Our target was a type II toxin-antitoxin system HicB family antitoxin from Gallionellaceae.

The target sequence: MKTYDYAFRFTKEGDGWVITCRDLAEAISQAEAGEDRIEIAEGCLQAALESRIRDNEPLPIASKQRRGEVIISPPAATAAKGALYDAMREAGISKVELARKLGIDEKEVRRMLDAGHGTKLPRIAEAVEALGRHLHIALA

The starting nanobody, numbered sequentially along the chain: EVQLVESGGGLVQAGGSLRLSCAASGSIGSIDHMGWYRQAPGKQRVVVASILSSGSTFYSNSVKGRFTISRDNAKNTVYLQMNSLKPEDTAVYYCWLDTSDFTHYWGQGTQVTVSS

Here is the predicted structure of the unmutated complex.
Amino acid sequence: MKTYDYAFRFTKEGDGWVITCRDLAEAISQAEAGEDRIEIAEGCLQAALESRIRDNEPLPIASKQRRGEVIISPPAATAAKGALYDAMREAGISKVELARKLGIDEKEVRRMLDAGHGTKLPRIAEAVEALGRHLHIALA
Amino acid sequence: EVQLVESGGGLVQAGGSLRLSCAASGSIGSIDHMGWYRQAPGKQRVVVASILSSGSTFYSNSVKGRFTISRDNAKNTVYLQMNSLKPEDTAVYYCWLDTSDFTHYWGQGTQVTVSS
Repeated sequence: MKTYDYAFRFTKEGDGWVITCRDLAEAISQAEAGEDRIEIAEGCLQAALESRIRDNEPLPIASKQRRGEVIISPPAATAAKGALYDAMREAGISKVELARKLGIDEKEVRRMLDAGHGTKLPRIAEAVEALGRHLHIALA
Repeated sequence: EVQLVESGGGLVQAGGSLRLSCAASGSIGSIDHMGWYRQAPGKQRVVVASILSSGSTFYSNSVKGRFTISRDNAKNTVYLQMNSLKPEDTAVYYCWLDTSDFTHYWGQGTQVTVSS
């Protein structure tokens, strides 16, 4: 079962923090004194995943948390879109092919994966099921 | 004690190339993440490129296609090959690394100046 949570590292630098992730080269950010470093890491993770989906890059399997790391979760919508994206990649299915399976326009499939478009969860789940997979929802 | 030693900076004409290197000395564990920031006068530090132990890389849009990051794990060294240099690449370049021991190291920086 794949999740979209990643272990992040927070390293003190002056009055602030350097924020990095061992699994995502682009997940690099900083928090200044007084900023919410967890919230910044969440945005950093969201941006990294959304960028990879947009650019057709792999979403890596998260490494096991090490002592001192903090598990960061993306927004639920981002995780759901990541799951659809991964299901498509595993199946070797293009957006056109998925649209055909669902009986919809390719533009609707593009919107499902688009970070700027609010696709409802049942719609994403339907697309994942059309690919022979299932979304599993868990409370951590 | 771990020390980061940067080299390869200098003055170069636009269109030229430089190769930066940064070696970690001392007893250092596994290195998870290495990279380069740069800071131009009066500006904040910005990410230039980074590389994971897996070999996965990231490049900022301003350098993609022109710069190449690489690492030599046997020497605990990260490199930045900078081609097609532009005046806007002028900055102090800092290497950094994260170890598996949850420690982040910075270099002292090396000046790169690109003249027109």

Every structure and binding outcome here was computed, and none was measured in an experiment.

## L52M/T99N

We began with two binder mutations: Leu52 in CDR2 became a more flexible methionine, and Thr99 in CDR3 became asparagine. The starting design had no reliable placement on the target, so neither old residue had contacts we could name. With L52M/T99N, the complex was predicted to be less stable. The variant could not be placed reliably either, leaving no structural explanation, and the starting design remained the current lead.

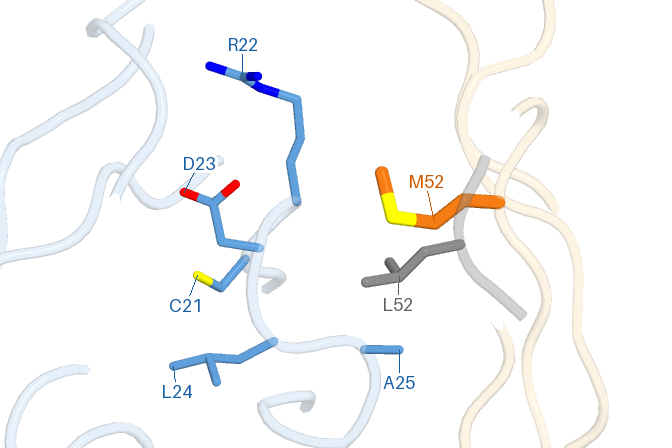
L52M beside target residues Cys21 to Ala25, with the old side chain in gray, the new one in orange and the target's residues in blue. Dashes in these pictures mark polar contacts in a single prediction; only those that persist from model to model count as bonds in the text.

## S56Y/F58L

This variant added an aromatic ring at the binder's Ser56 and removed one at Phe58, both in CDR2 and both without established partners. For predicted binding, S56Y/F58L was harmful. The binding mode stayed uncertain, so we could not say why or blame either mutation alone. Both were dropped.

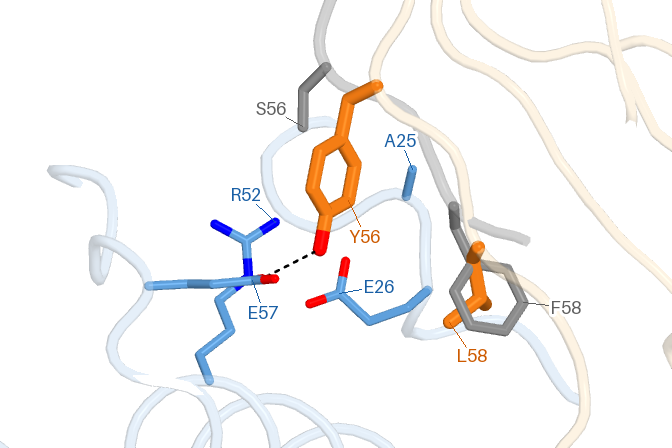
S56Y/F58L with target residues Ala25, Glu26, Arg52 and Glu57.

## S50D/F102H

Here the binder's Ser50 in CDR2 became a negatively charged aspartate, and Phe102 in CDR3 a more polar histidine. Again, the old contacts were unknown. S50D/F102H amounted to a downgrade in modelled binding. No trustworthy complex emerged to explain it, and we stayed with the starting design.

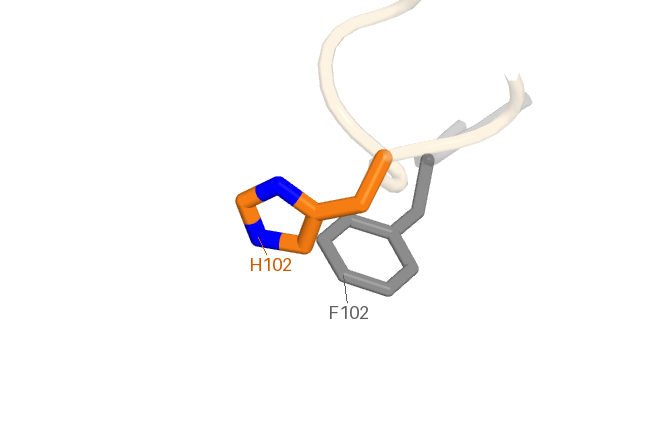
F102H, with the old binder laid onto the new pose and no target residue near enough to draw.

## H33N/S50T

Next, the binder's His33 in CDR1 became a smaller asparagine, while Ser50 gained a methyl group as threonine. Neither old residue had a defined contact. As a result of H33N/S50T, predicted affinity increased greatly, and this variant became the current lead.

Now we had an interface to read. The binder's Asn33 hydrogen-bonded to the backbone of target Cys21, and its Thr50 rested against target Ala25. A compact amide plausibly suited the exposed backbone, and threonine offered a little nonpolar surface without the charge of the aspartate tried earlier. The mutations arrived together, though, so the credit belonged to the pair.

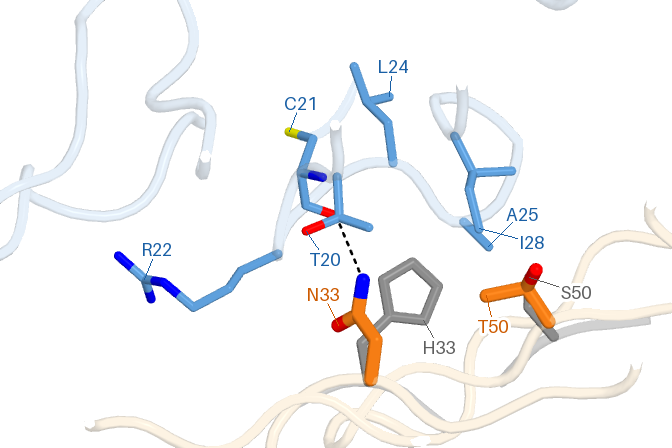
H33N/S50T with target residues Thr20, Cys21, Arg22, Leu24, Ala25 and Ile28.

## D32Y/D98F

Two binder aspartates became aromatic residues. Asp32 in CDR1 had formed salt bridges with the target's Arg9 and Arg66 and leaned on its Arg22, while Asp98 in CDR3 had hydrogen-bonded to target Thr20. For the D32Y/D98F variant, computed affinity declined sharply, and the nanobody no longer had a dependable position. Removing negative charge beside those arginines was a likely cause, although either bulky ring might also have fitted poorly. We kept neither mutation.

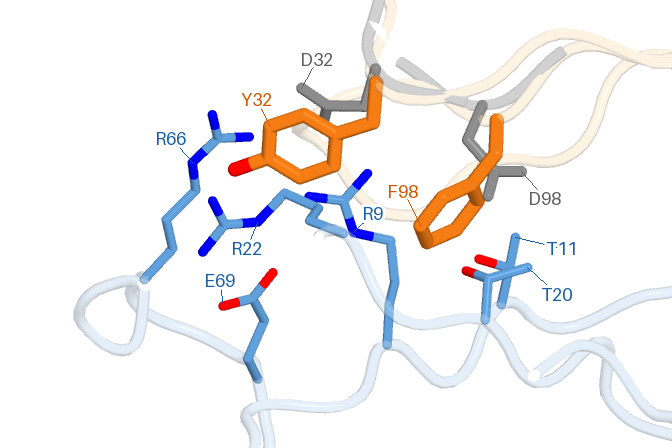
D32Y/D98F laid onto the earlier design's pose, with target residues Arg9, Thr11, Thr20, Arg22, Arg66 and Glu69.

## S56I

The binder's Ser56, which only grazed target Ala25 and Arg52, became isoleucine. The S56I variant was predicted to lose a great deal of affinity. With no credible complex left to inspect, we could only guess that a larger, nonpolar side chain crowded this edge or disturbed CDR2. Serine stayed.

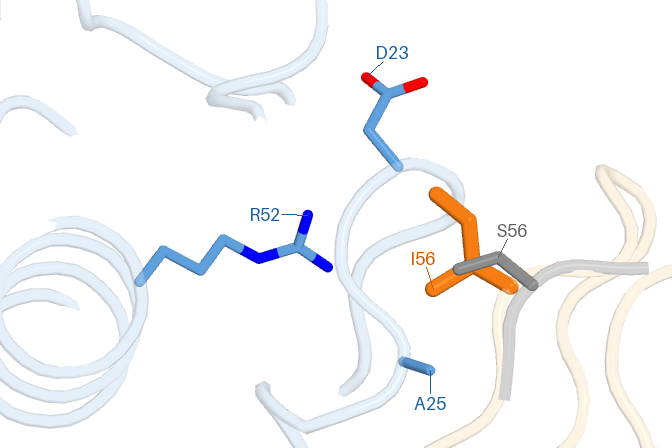
S56I laid onto the earlier design's pose, with target residues Asp23, Ala25 and Arg52.

## H104F

In CDR3, the binder's His104 lay against Thr11 and Val18 on the target's strands, and this variant made it phenylalanine. Once the binder acquired H104F, the modelled complex was more stable. Phe104 kept the same partners, and the binder's Asp98 gained a salt bridge with target Arg9. A nonpolar ring probably matched the valine and the threonine's methyl group better than polar histidine had. H104F joined the current lead.

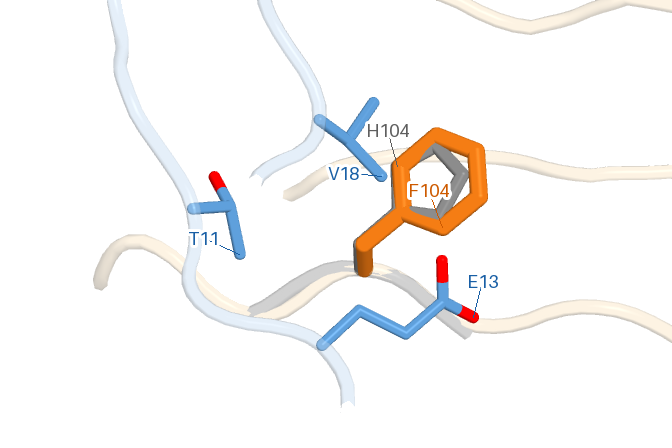
H104F with target residues Thr11, Glu13 and Val18.

## L52I

The binder's Leu52 lay along the target loop from Arg22 to Ala25 and was exchanged for its isomer, isoleucine. For predicted binding to the target, L52I was beneficial. Ile52 touched a narrower patch, just target Asp23 and Ala25, so the contacts alone did not explain the gain. Perhaps branching nearer the backbone gave a firmer fit than leucine or methionine could. We carried L52I forward.

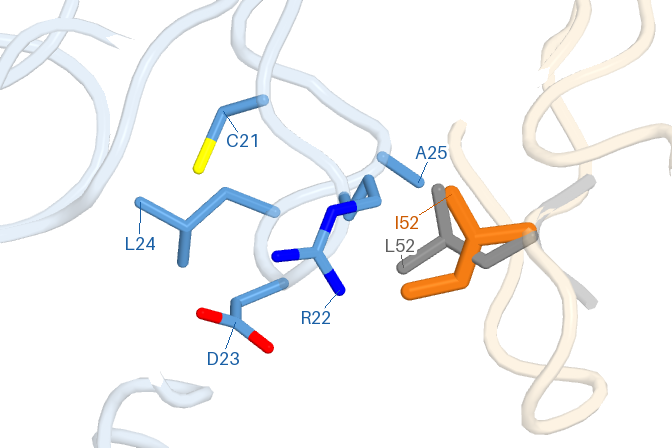
L52I with the target loop from Cys21 to Ala25.

## S100I

Back in CDR3, the binder's Ser100, which brushed target Arg9 and Arg66, became isoleucine. S100I was a downgrade to computed binding. Ile100 did settle against target Arg66, but a greasy side chain among charged groups may have cost more than that contact returned. An added contact, we saw, was no guarantee of a gain, and Ser100 stayed.

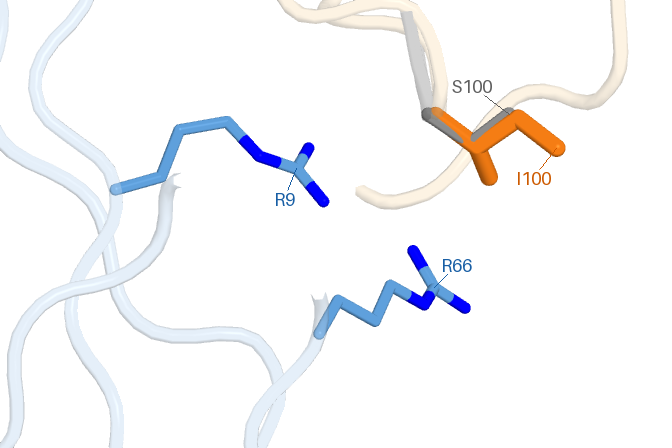
S100I with target residues Arg9 and Arg66.

## D98V/F102Q

This variant made one CDR3 position nonpolar and another polar. The binder's Asp98 had a salt bridge to target Arg9 and a hydrogen bond to target Thr20, while its Phe102 sat against target Arg9, Gly68 and Glu69. As a result of D98V/F102Q, expected affinity increased, and both mutations entered the current lead.

Val98 only skimmed target Arg9, Thr11 and Thr20. Gln102 stayed against target Arg9 and Gly68 and added a hydrogen bond to the backbone of target Arg67. Farther away, the binder's framework Arg45 gained a salt bridge with target Glu13 and a hydrogen bond to target Gln30, and its Phe104 now reached Glu13 too. These gains may have outweighed the aspartate's lost bonds, but we could not separate the two mutations.

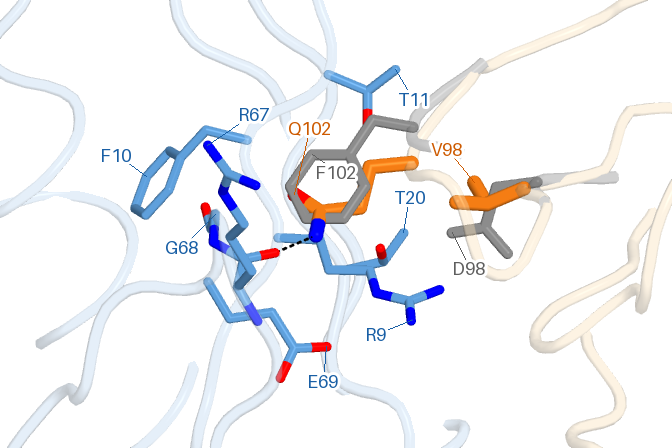
D98V/F102Q with target residues including Arg9, Thr11, Thr20, Arg67, Gly68 and Glu69.

## F104V

The binder's Phe104, now lying against target Glu13 and Val18, was shortened to valine. For the F104V variant, predicted affinity declined steeply. Val104 touched target Thr11 instead, and although the binder's Tyr37 picked up target Ile28, its Arg45 lost the hydrogen bond to target Gln30. Being nonpolar was apparently not enough here, and the ring's reach and breadth seemed to matter. We retained Phe104.

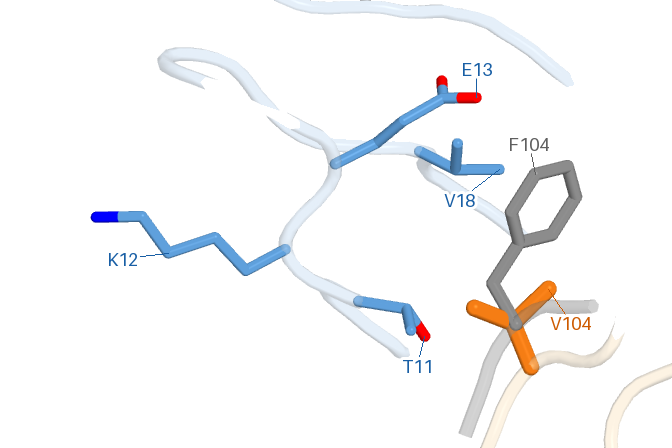
F104V with target residues Thr11, Lys12, Glu13 and Val18.

## S56T

The binder's Ser56, still in glancing contact with target Ala25 and Arg52, became threonine, keeping its hydroxyl and adding a methyl group. With S56T, the complex was expected to be less stable. Thr56 made the same faint contacts, which left the loss unexplained. Taken with the isoleucine and tyrosine variants, the result suggested that this part of CDR2 preferred a small residue. The current lead was unchanged.

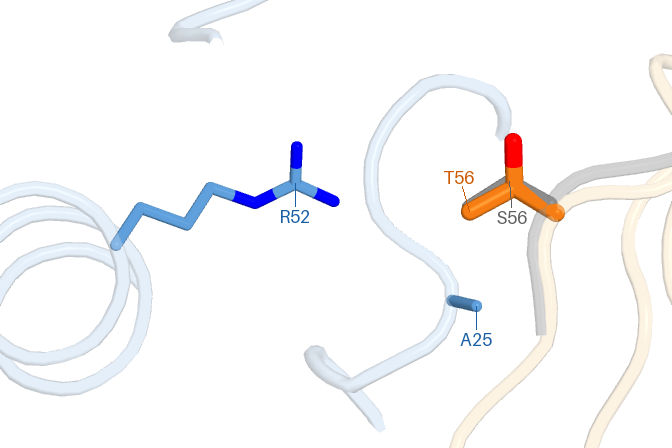
S56T with target residues Ala25 and Arg52.

## T99N

T99N now returned on its own, at a binder position that had a backbone hydrogen bond to target Arg9. For modelled binding, the mutation was essentially inconsequential. Asn99 made the same bond, presumably because a main-chain interaction depended little on which of these side chains was attached. The current lead kept Thr99.

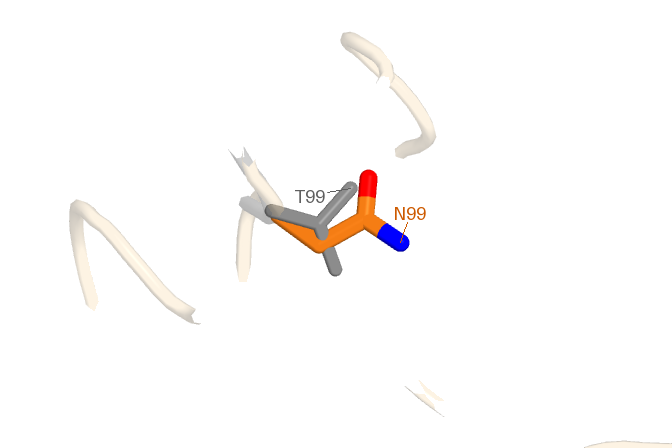
T99N, with no target residue close enough to be shown.

## N33I/Q102F

Here two binder amides became hydrophobic residues. Asn33 had bonded to the backbone of target Cys21, and Gln102 to that of target Arg67 while touching target Arg9 and Gly68. N33I/Q102F was a major downgrade to predicted binding.

Ile33 leaned on target Thr20, and Phe102 on target Arg9, Gly68 and Glu69. The hydrogen bond to target Gln30 passed from the binder's Arg45 to its Tyr37. Neither new side chain could hydrogen-bond to the target's backbone, which was the likely cost, though each mutation's share was unknown. Both were discarded.

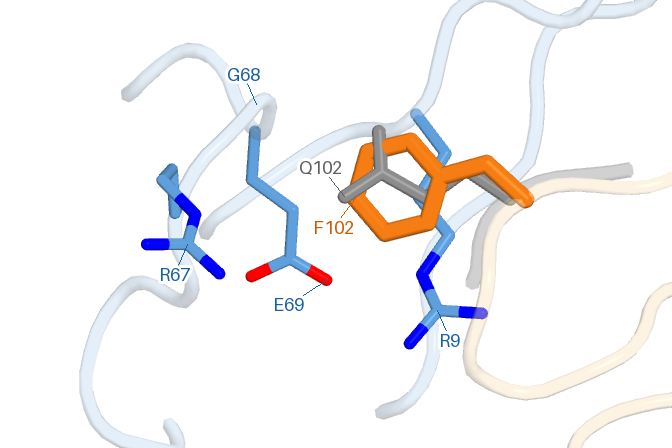
Q102F with target residues Arg9, Arg67, Gly68 and Glu69.

## D32S/F104L

The binder's Asp32, salt-bridged to target Arg9 and Arg66 and nestled against Arg9 and Arg22, became serine. Its Phe104, on target Glu13 and Val18, became leucine. The D32S/F104L variant was predicted to lose affinity heavily, and its placement became unreliable. The missing charge, the missing ring or both could have been responsible, in keeping with earlier variants at these positions. Neither mutation was adopted.

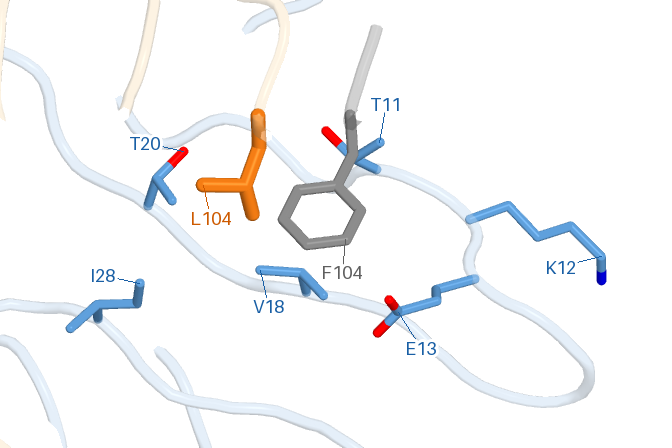
F104L with target residues Thr11, Lys12, Glu13, Val18, Thr20 and Ile28.

## What this target wanted

The best design overall carried H33N/S50T/L52I/D98V/F102Q/H104F. It had a confidently modelled interface and was predicted to bind far better than the starting nanobody.

Its sequence: EVQLVESGGGLVQAGGSLRLSCAASGSIGSIDNMGWYRQAPGKQRVVVATIISSGSTFYSNSVKGRFTISRDNAKNTVYLQMNSLKPEDTAVYYCWLVTSDQTFYWGQGTQVTVSS

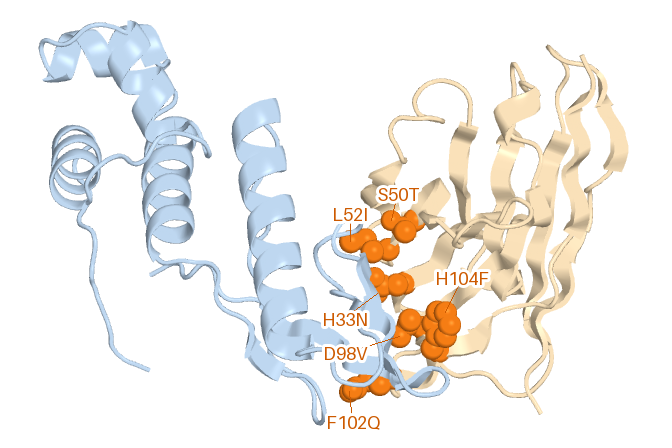
The whole final complex, with the target in pale blue, the binder in pale orange and the side chains that differ from the start as orange spheres.

So what did the predictions favor? They favored an acidic residue at binder position 32, facing target Arg9 and Arg66, and amides at 33 and 102 that could hydrogen-bond to the target's backbone at Cys21 and Arg67. Those preferences were inferred from paired mutations, as was the tolerance for valine at 98. The clearest single-position evidence was for a large, nonpolar ring at 104, against target Glu13 and Val18.

In CDR2, they favored compact, branched side chains at 50 and 52. In the final complex, Thr50 hydrogen-bonded to the backbone of target Ala25, Ile52 met target Asp23 and Ala25, and nearby Phe58 covered target Ala25 and Glu26. The binder's Arg45 engaged target Glu13 and Gln30, and its Val47 and Trp96 met target Ile28, although these binder residues were never varied. Binder positions 99 and 100 held target Arg9 through backbone hydrogen bonds and did well with small polar side chains.

The predictions argued against enlarging the binder's Ser56, placing a hydrophobic residue at 100 or shrinking Phe104. They also disfavored variants that removed the charge at 32 or traded both backbone-binding amides for nonpolar contact.